Interviewer: The target is a macro domain-containing protein, with this sequence: MIHTVYGNMVEAIAENDLYGRREFYVHGCNAQGAMGRGIAGEFRREYPTVWKDYRRAYLLQGLKVGDVISVELSDSWGIVFNAITQEFYGADKNVVYVDYDGLRKCFKKINKMILNWNTEFPEVVYDKVLNFPLIGAGLANGDWNIIEKIIDDEIDNSIEKVLWKLP

The starting design is a 76-residue minibinder: MPRINLDEDKEEVKEKLREAKKENRGKKIIELEVVYKGKSFILPINISDDKDDVEDDNLSLLYAVLLEEAEKYLNQ

The predicted pose of the binder on its target:
């Protein structure tokens, strides 16, 4: 079951840390090495390591739709997944930029990473909570009904799913 | 193949990276000959055209990435 909350997901990271909550976060990225608008731009400004790890992967390896670049924030405030859910980016309202098969691949990988995280990296225990915006449905013009079903199908029920909408 | 000598001053290296990107505009991957502390290696990188207002920051990050890779090469 996906729980909806109203607020700014990027701002919530620091608030969750104040309450001792260390959670997982995902946002959509393109395969072109650019991160400037929407929530991706906020992550780049507030948590520069999210941007740097994404750009480094692009520069050295290139990015493919379906890739996920996990970033542990400083002081273990949270884990951010840069999910490569689309090849290109743009502002054309008639173009669906999100790749649904790629988004599914991303969430399959995220599911596996979350379920195994505390065993593989026992130094800091993370809560099994995955936070996301309307990933793929905003600027990428995806159908949220399709994306919501993909997330619900691919993310195990033991992981709490939280959708963030701006007020 | 552009030759990038990391022993040079940071701003000189960034200018040579800018020139290398300009001379290879339209290519997705550029092979760089990276020189550092008397050793050299070839490093392919993915490039993009950057808008003028972010180009300097992206060049600084590219420089940092090259330095990290050169340190790895030196220590193997």
């Amino acid at each position: 079951m996906i729980h909806t909350v109203y607020g700014n997901m990027v701002e919530a990271i620091a608030e969750n840390d104040l309450y001792g909550r260390r959670e997982f976060y995902v946002h959509g990225c393109n395969a072109q090495g650019a991160m400037g608008r929407g929530i991706a731009g906020e992550f780049r400004r507030e948590y520069p390591t999210v941007w740097k790890d994404y750009r480094r992967a692009y520069l050295l390896q290139g990015l493919k739709v379906g890739d996920v670049i996990s970033v542990e924030l400083s002081d273990s405030w949270g884990i951010v997944f840069n999910a490569i859910t689309q090849e290109f980016y743009g502002a054309d309202k008639n173009v669906v930029y999100v790749d649904y098969d790629g988004l599914r691949k991303c969430f399959k990988k995220i599911n596996k990473m979350i379920l195994n995280w505390n065993t593989e990296f026992p130094e800091v225990v993370y809560d099994k909570v995955l936070n996301f915006p309307l990933i793929g449905a905003g600027l990428a013009n995806g159908d949220w009904n399709i994306i919501e079903k993909i997330i619900d199908d691919e993310i195990d029920n033991s992981i709490e799913k939280v959708l963030w909408k701006l007020p | 193949m552009p030759r990038i000598n990391l022993d040079e001053d940071k701003e000189e290296v960034k200018e040579k990276l800018r020139e290398a990107k300009k001379e290879n505009r339209g290519k997705k991957i550029i092979e760089l000959e990276v020189v550092y502390k008397g050793k050299s290696f070839i490093l392919p990188i993915n490039i993009s055209d950057d808008k003028d207002d972010v180009e300097d920051d992206n060049l600084s990050l590219l420089y940092a990435v090259l330095l990290e890779e050169a340190e790895k090469y030196l220590n193997q």

Where does it sit?

Designer: Mainly against a target helix offering positively charged K52, R55 and R56 alongside W51, Y58, L59 and L60. All structures and outcomes here are computed predictions, with no assay behind them. Substitutions are always in the binder, and each mutant builds on the best design so far, the baseline.

Interviewer: Binder S48, in a loop, grazes target Q32, R55 and Y58, while helix 2's E68 salt-bridges target R56. Is S48→L/E68→Q an upgrade?

Designer: No, it's a predicted downgrade. L48 packs against target Q32 and Y58, but Q68 only hydrogen-bonds to R56. Losing the charge pairing may outweigh the added packing.

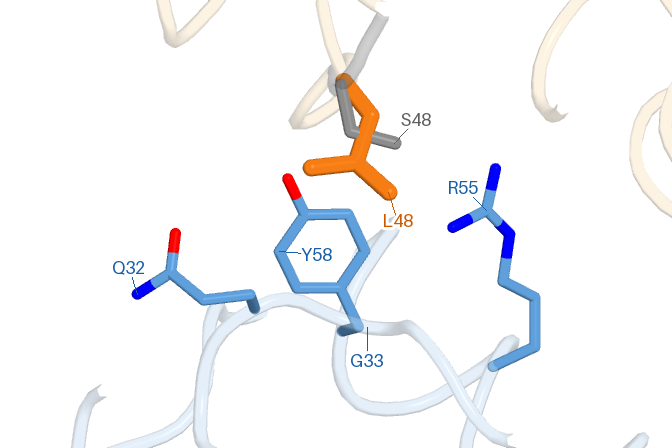
S48→L near target Q32, R55 and Y58, with the old side chain gray, the new one orange and target residues blue. Each close-up shows one of several predicted models, with close polar atoms joined by dashes; only those that persist from model to model count as bonds in the text.

Interviewer: On binder strand 3, L43 rests on target L60 and I45 brushes L59. Helix 2's V65 contacts target R56, L59 and L60. Is L43→I/I45→M/V65→I predicted to bind better?

Designer: No, predicted far worse. I43 hardly reaches target L60, M45 adds nothing, and binder I65 and L62 both lose target L59. The leucine patch probably needs a close fit, beyond mere hydrophobicity.

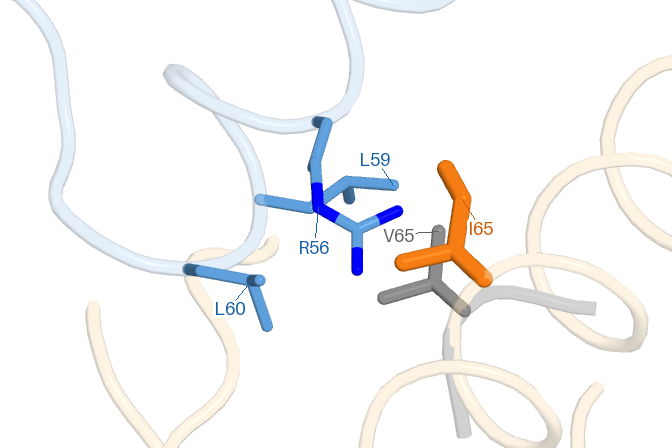
V65→I beside target R56, L59 and L60.

Interviewer: Binder loop residue D50 pairs with target R55, and helix 2's L61 lies against target W51, K52 and R55. Before I order I45→V/D50→L/L61→A, does it hurt?

Designer: Yes, predicted binding suffers badly. No reliable pose emerges, so I can't describe new contacts. Removing a salt-bridging acid and a large hydrophobic side chain together may leave too little grip.

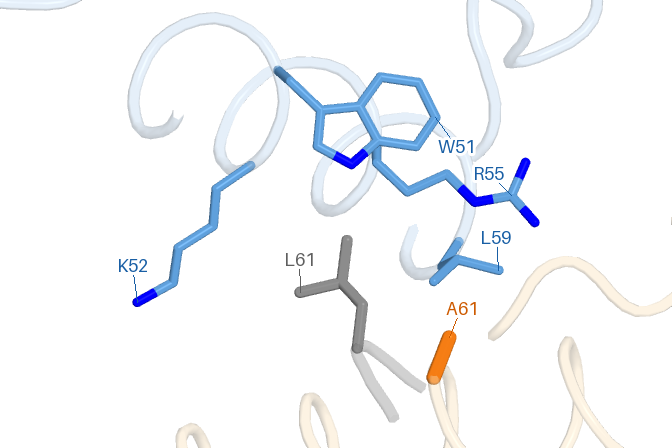
L61→A with target W51, K52, R55 and L59.

Interviewer: Binder N46, on strand 3, packs against target Y58 and L59 and hydrogen-bonds to both backbones. Is L43→M/N46→E/L61→I an upgrade?

Designer: No, a large predicted downgrade. E46 keeps the backbone pairing with target L59 but loses the bond to Y58, plausibly because glutamate's side chain can't donate one. I61 loses target K52, and M43 only skims L60. New salt bridges elsewhere don't compensate.

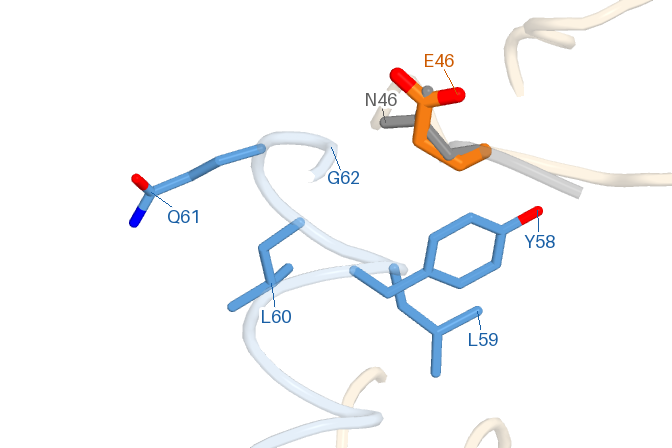
N46→E beside target Y58, L59 and G62.

Interviewer: Binder loop residue I47 bonds through its backbone to target Y58, and helix 2's L62 touches target L59. Is I47→L/D50→V/L62→Q the better binder?

Designer: No, predicted much worse. V50 trades the salt bridge for packing around target G33, A34, R55 and Y58, and Q62 still touches L59. Binder positions 46 and 47 both lose their hydrogen bonds to Y58, so the loop may have shifted unfavorably.

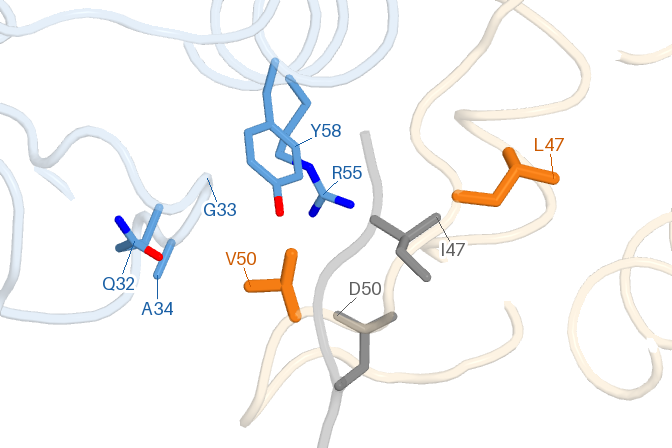
D50→V and I47→L near target G33, A34, R55 and Y58.

Interviewer: Binder loop residues K51 and D52 make no lasting target contact. Would K51→E/D52→E hurt?

Designer: No, it's predicted to help, and becomes the baseline. E52 forms a salt bridge with target R44, which binder N58 now hydrogen-bonds too. Binder D53 replaces D50 as the partner of target R55. E51 stays out of contact. Longer reach and a more negative loop probably suit these arginines, though I can't separate the two.

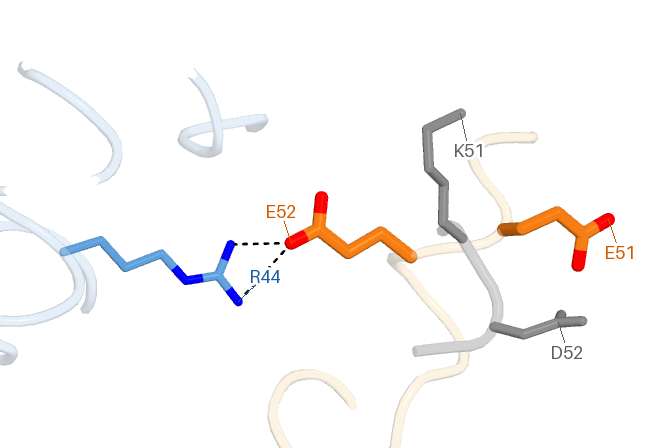
D52→E and K51→E near target R44, with the old binder laid onto the new pose.

Interviewer: Helix 1's K21 sits near the like-charged target R55, and binder V65 now contacts target R56 and L60. Is K21→E/I45→Y/V65→T an upgrade?

Designer: No, a steep predicted downgrade, with no dependable pose. The charge reversal looks sensible, but bulky tyrosine or polar threonine might disrupt packing by the target's leucines. The cause is unresolved.

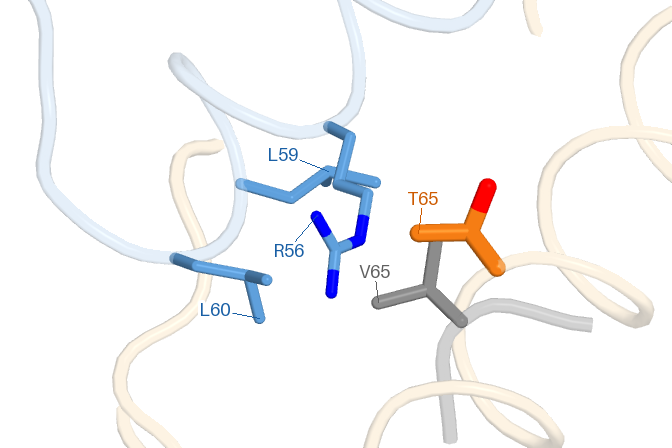
V65→T with target R56, L59 and L60.

Interviewer: Binder E52 and helix 2's N58 hold target R44, while E69, on the same helix, leans on target L60. Does E52→H/N58→A/E69→D bind better?

Designer: No, predicted far worse. H52 barely reaches target R44, A58 packs on W51 instead, and the shorter D69 hardly meets L60. Binder D57 picks up R44, but apparently can't make up for those losses.

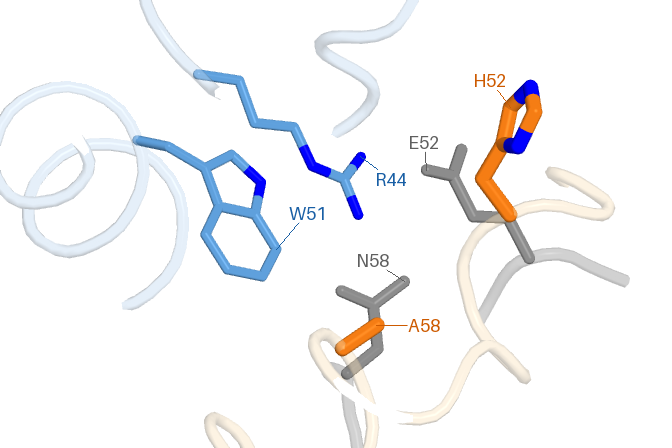
N58→A and E52→H near target R44 and W51.

Interviewer: Binder I45 still only brushes target L59, and L61 covers target W51, K52 and R55. Before I order I45→L/L61→S, does it hurt?

Designer: Yes, predicted binding suffers greatly. L45 does pack on target L59, but S61 swaps broad packing for a hydrogen bond to R55. The binder's I47 bond to Y58 and E52 bridge to R44 also go. Position 61 likely needs hydrophobic bulk against the tryptophan and the long stems of lysine and arginine.

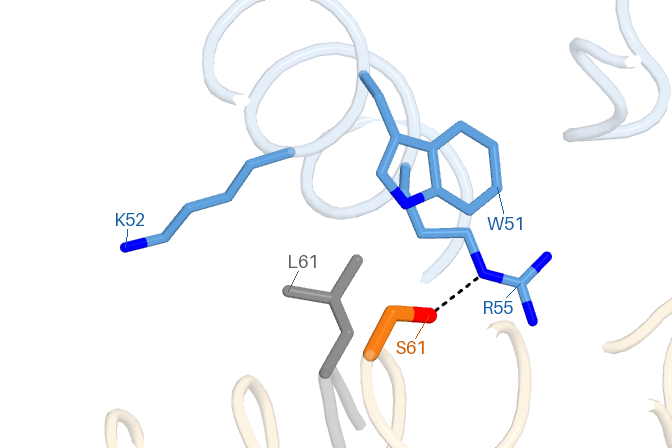
L61→S beside target W51, K52 and R55.

Interviewer: Binder P44, on strand 3, skims target L59 and L60, and D50 now hydrogen-bonds to target Y89. Is P44→K/I45→V/D50→E an upgrade?

Designer: No, a predicted downgrade. K44 remains peripheral, V45 packs on target L59, and E50 touches Y89 without the hydrogen bond. That loss, or adding positive charge near a basic surface, could be responsible.

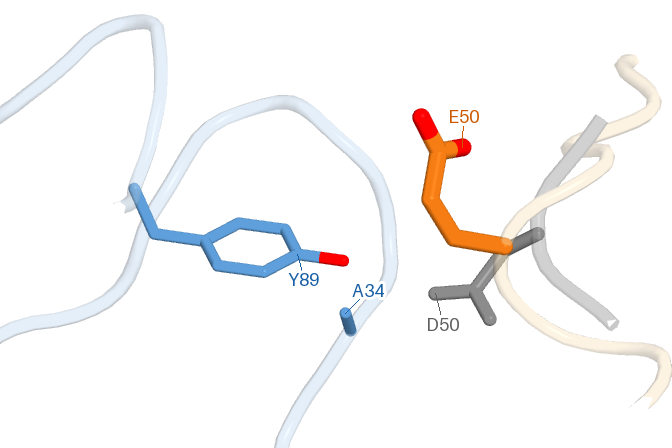
D50→E near target A34 and Y89.

Interviewer: Binder S48 grazes target Y58, while E52 and E68 pair with target R44 and R56. Is S48→R/E52→M/E68→K the better binder?

Designer: No, predicted much worse. R48 gains hydrogen bonds to target Q32, Y58 and Y89, but M52 scarcely touches R44, and K68 puts positive charge beside R56. Losing both charge pairings probably dominates.

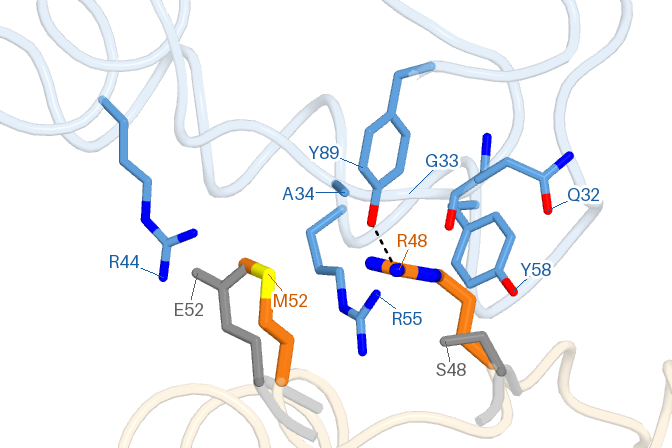
S48→R and E52→M among target Q32, R44, Y58 and Y89.

Interviewer: Binder K21 remains near target R55, N46 holds target Y58 and L59, and helix 2's A64 has no steady partner. Does K21→F/N46→H/A64→E hurt?

Designer: No, it's predicted to help, and this is the new baseline. H46 keeps asparagine's contacts, adds a hydrogen bond to the backbone of target G62, and packs on Q61 and G62. E64 salt-bridges target K52. F21 makes no stable contact but removes a likely repulsion. Any of the three could contribute.

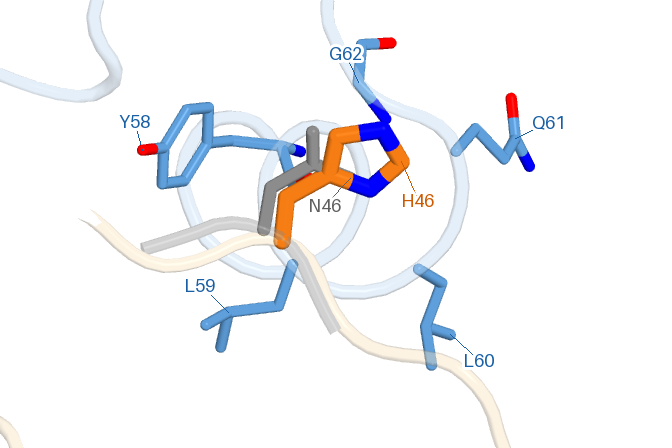
N46→H beside target Y58, L59, Q61 and G62.

Interviewer: Binder E31, on strand 2, and loop residue D49 lack steady contacts, while I47 bonds to target Y58. Is E31→S/I47→L/D49→P an upgrade?

Designer: No, a predicted downgrade. L47 keeps the backbone bond, P49 packs on target Q32, and binder S48 gains hydrogen bonds to Q32 and R55. S31 stays out of contact. The contacts don't explain the decline.

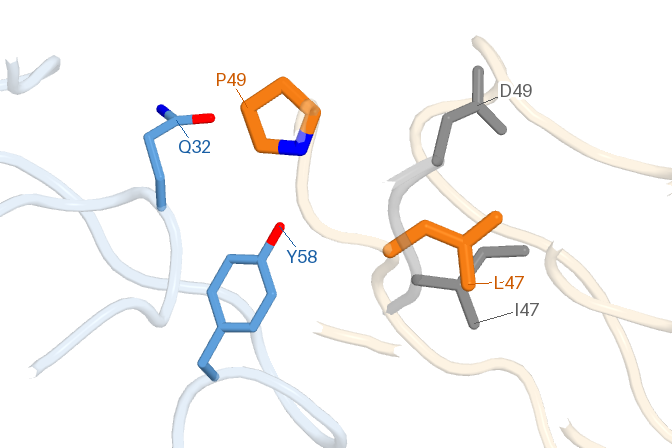
I47→L and D49→P near target Q32 and Y58.

Interviewer: Binder H46 bonds to the backbones of target Y58, L59 and G62, I47 to Y58, and L62 touches L59. Does H46→Y/I47→L/L62→F bind better?

Designer: No, predicted worse. L47 and F62 preserve their contacts. Y46 packs more widely and keeps the L59 pairing, but exchanges the bonds to target Y58 and G62 for one to Q61's backbone. Histidine may fit better, although I47→L appears in other declining mutants too.

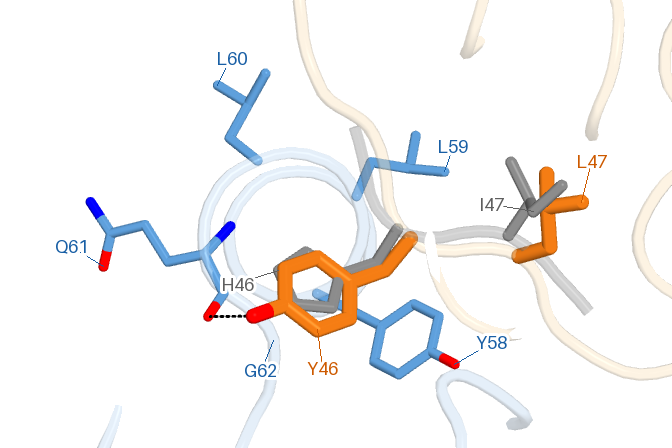
H46→Y and I47→L along target Y58 to G62.

Interviewer: Binder D49 is unengaged, L61 lies on target W51, K52 and R55, and E69 on target L60. Before I order D49→P/L61→F/E69→Q, does it hurt?

Designer: No, it's predicted to be essentially neutral, so the baseline stays. F61 extends its packing to target R56 and L59, Q69 keeps L60, and P49 grazes Q32. Binder E64 loses its bridge to target K52, and V65 its contact with R56, so gains and losses may cancel.

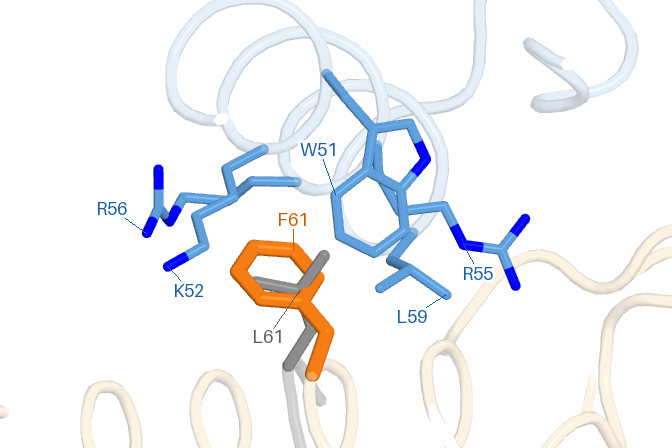
L61→F against target W51, K52, R55, R56 and L59.

Interviewer: Which design comes out best overall?

Designer: The one carrying K21→F/N46→H/K51→E/D52→E/A64→E. It has a confidently modelled interface and is predicted to bind far better than the start: MPRINLDEDKEEVKEKLREAFKENRGKKIIELEVVYKGKSFILPIHISDDEEDVEDDNLSLLYEVLLEEAEKYLNQ

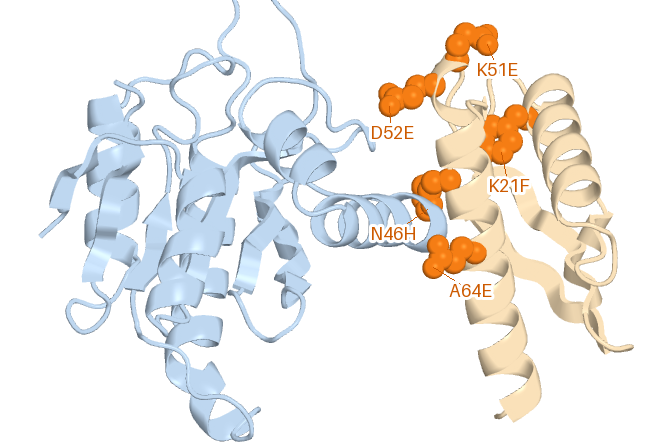
The final complex, with the target pale blue, the binder pale orange and side chains differing from the start as orange spheres.

Interviewer: So what does this target want from a binder?

Designer: The predictions favor acids facing its basic residues: binder E52 at target R44, D53 at R55, E64 at K52, and E68 at K52 and R56. They favor a large hydrophobic side chain at binder position 61, leucine or perhaps phenylalanine, with L43, L62 and V65 fitted against target L59 and L60. At binder position 46 they favor histidine, hydrogen-bonding to the target backbone, with I47 beside it bonding to Y58.

Since substitutions come in groups, individual preferences remain inferences. The predictions argue against neutralizing or reversing the acids at binder positions 52 and 68, shrinking position 61, or reshuffling the hydrophobic residues near the target's leucines. Extra contacts from binder positions 48 to 50 are no assurance of better predicted binding.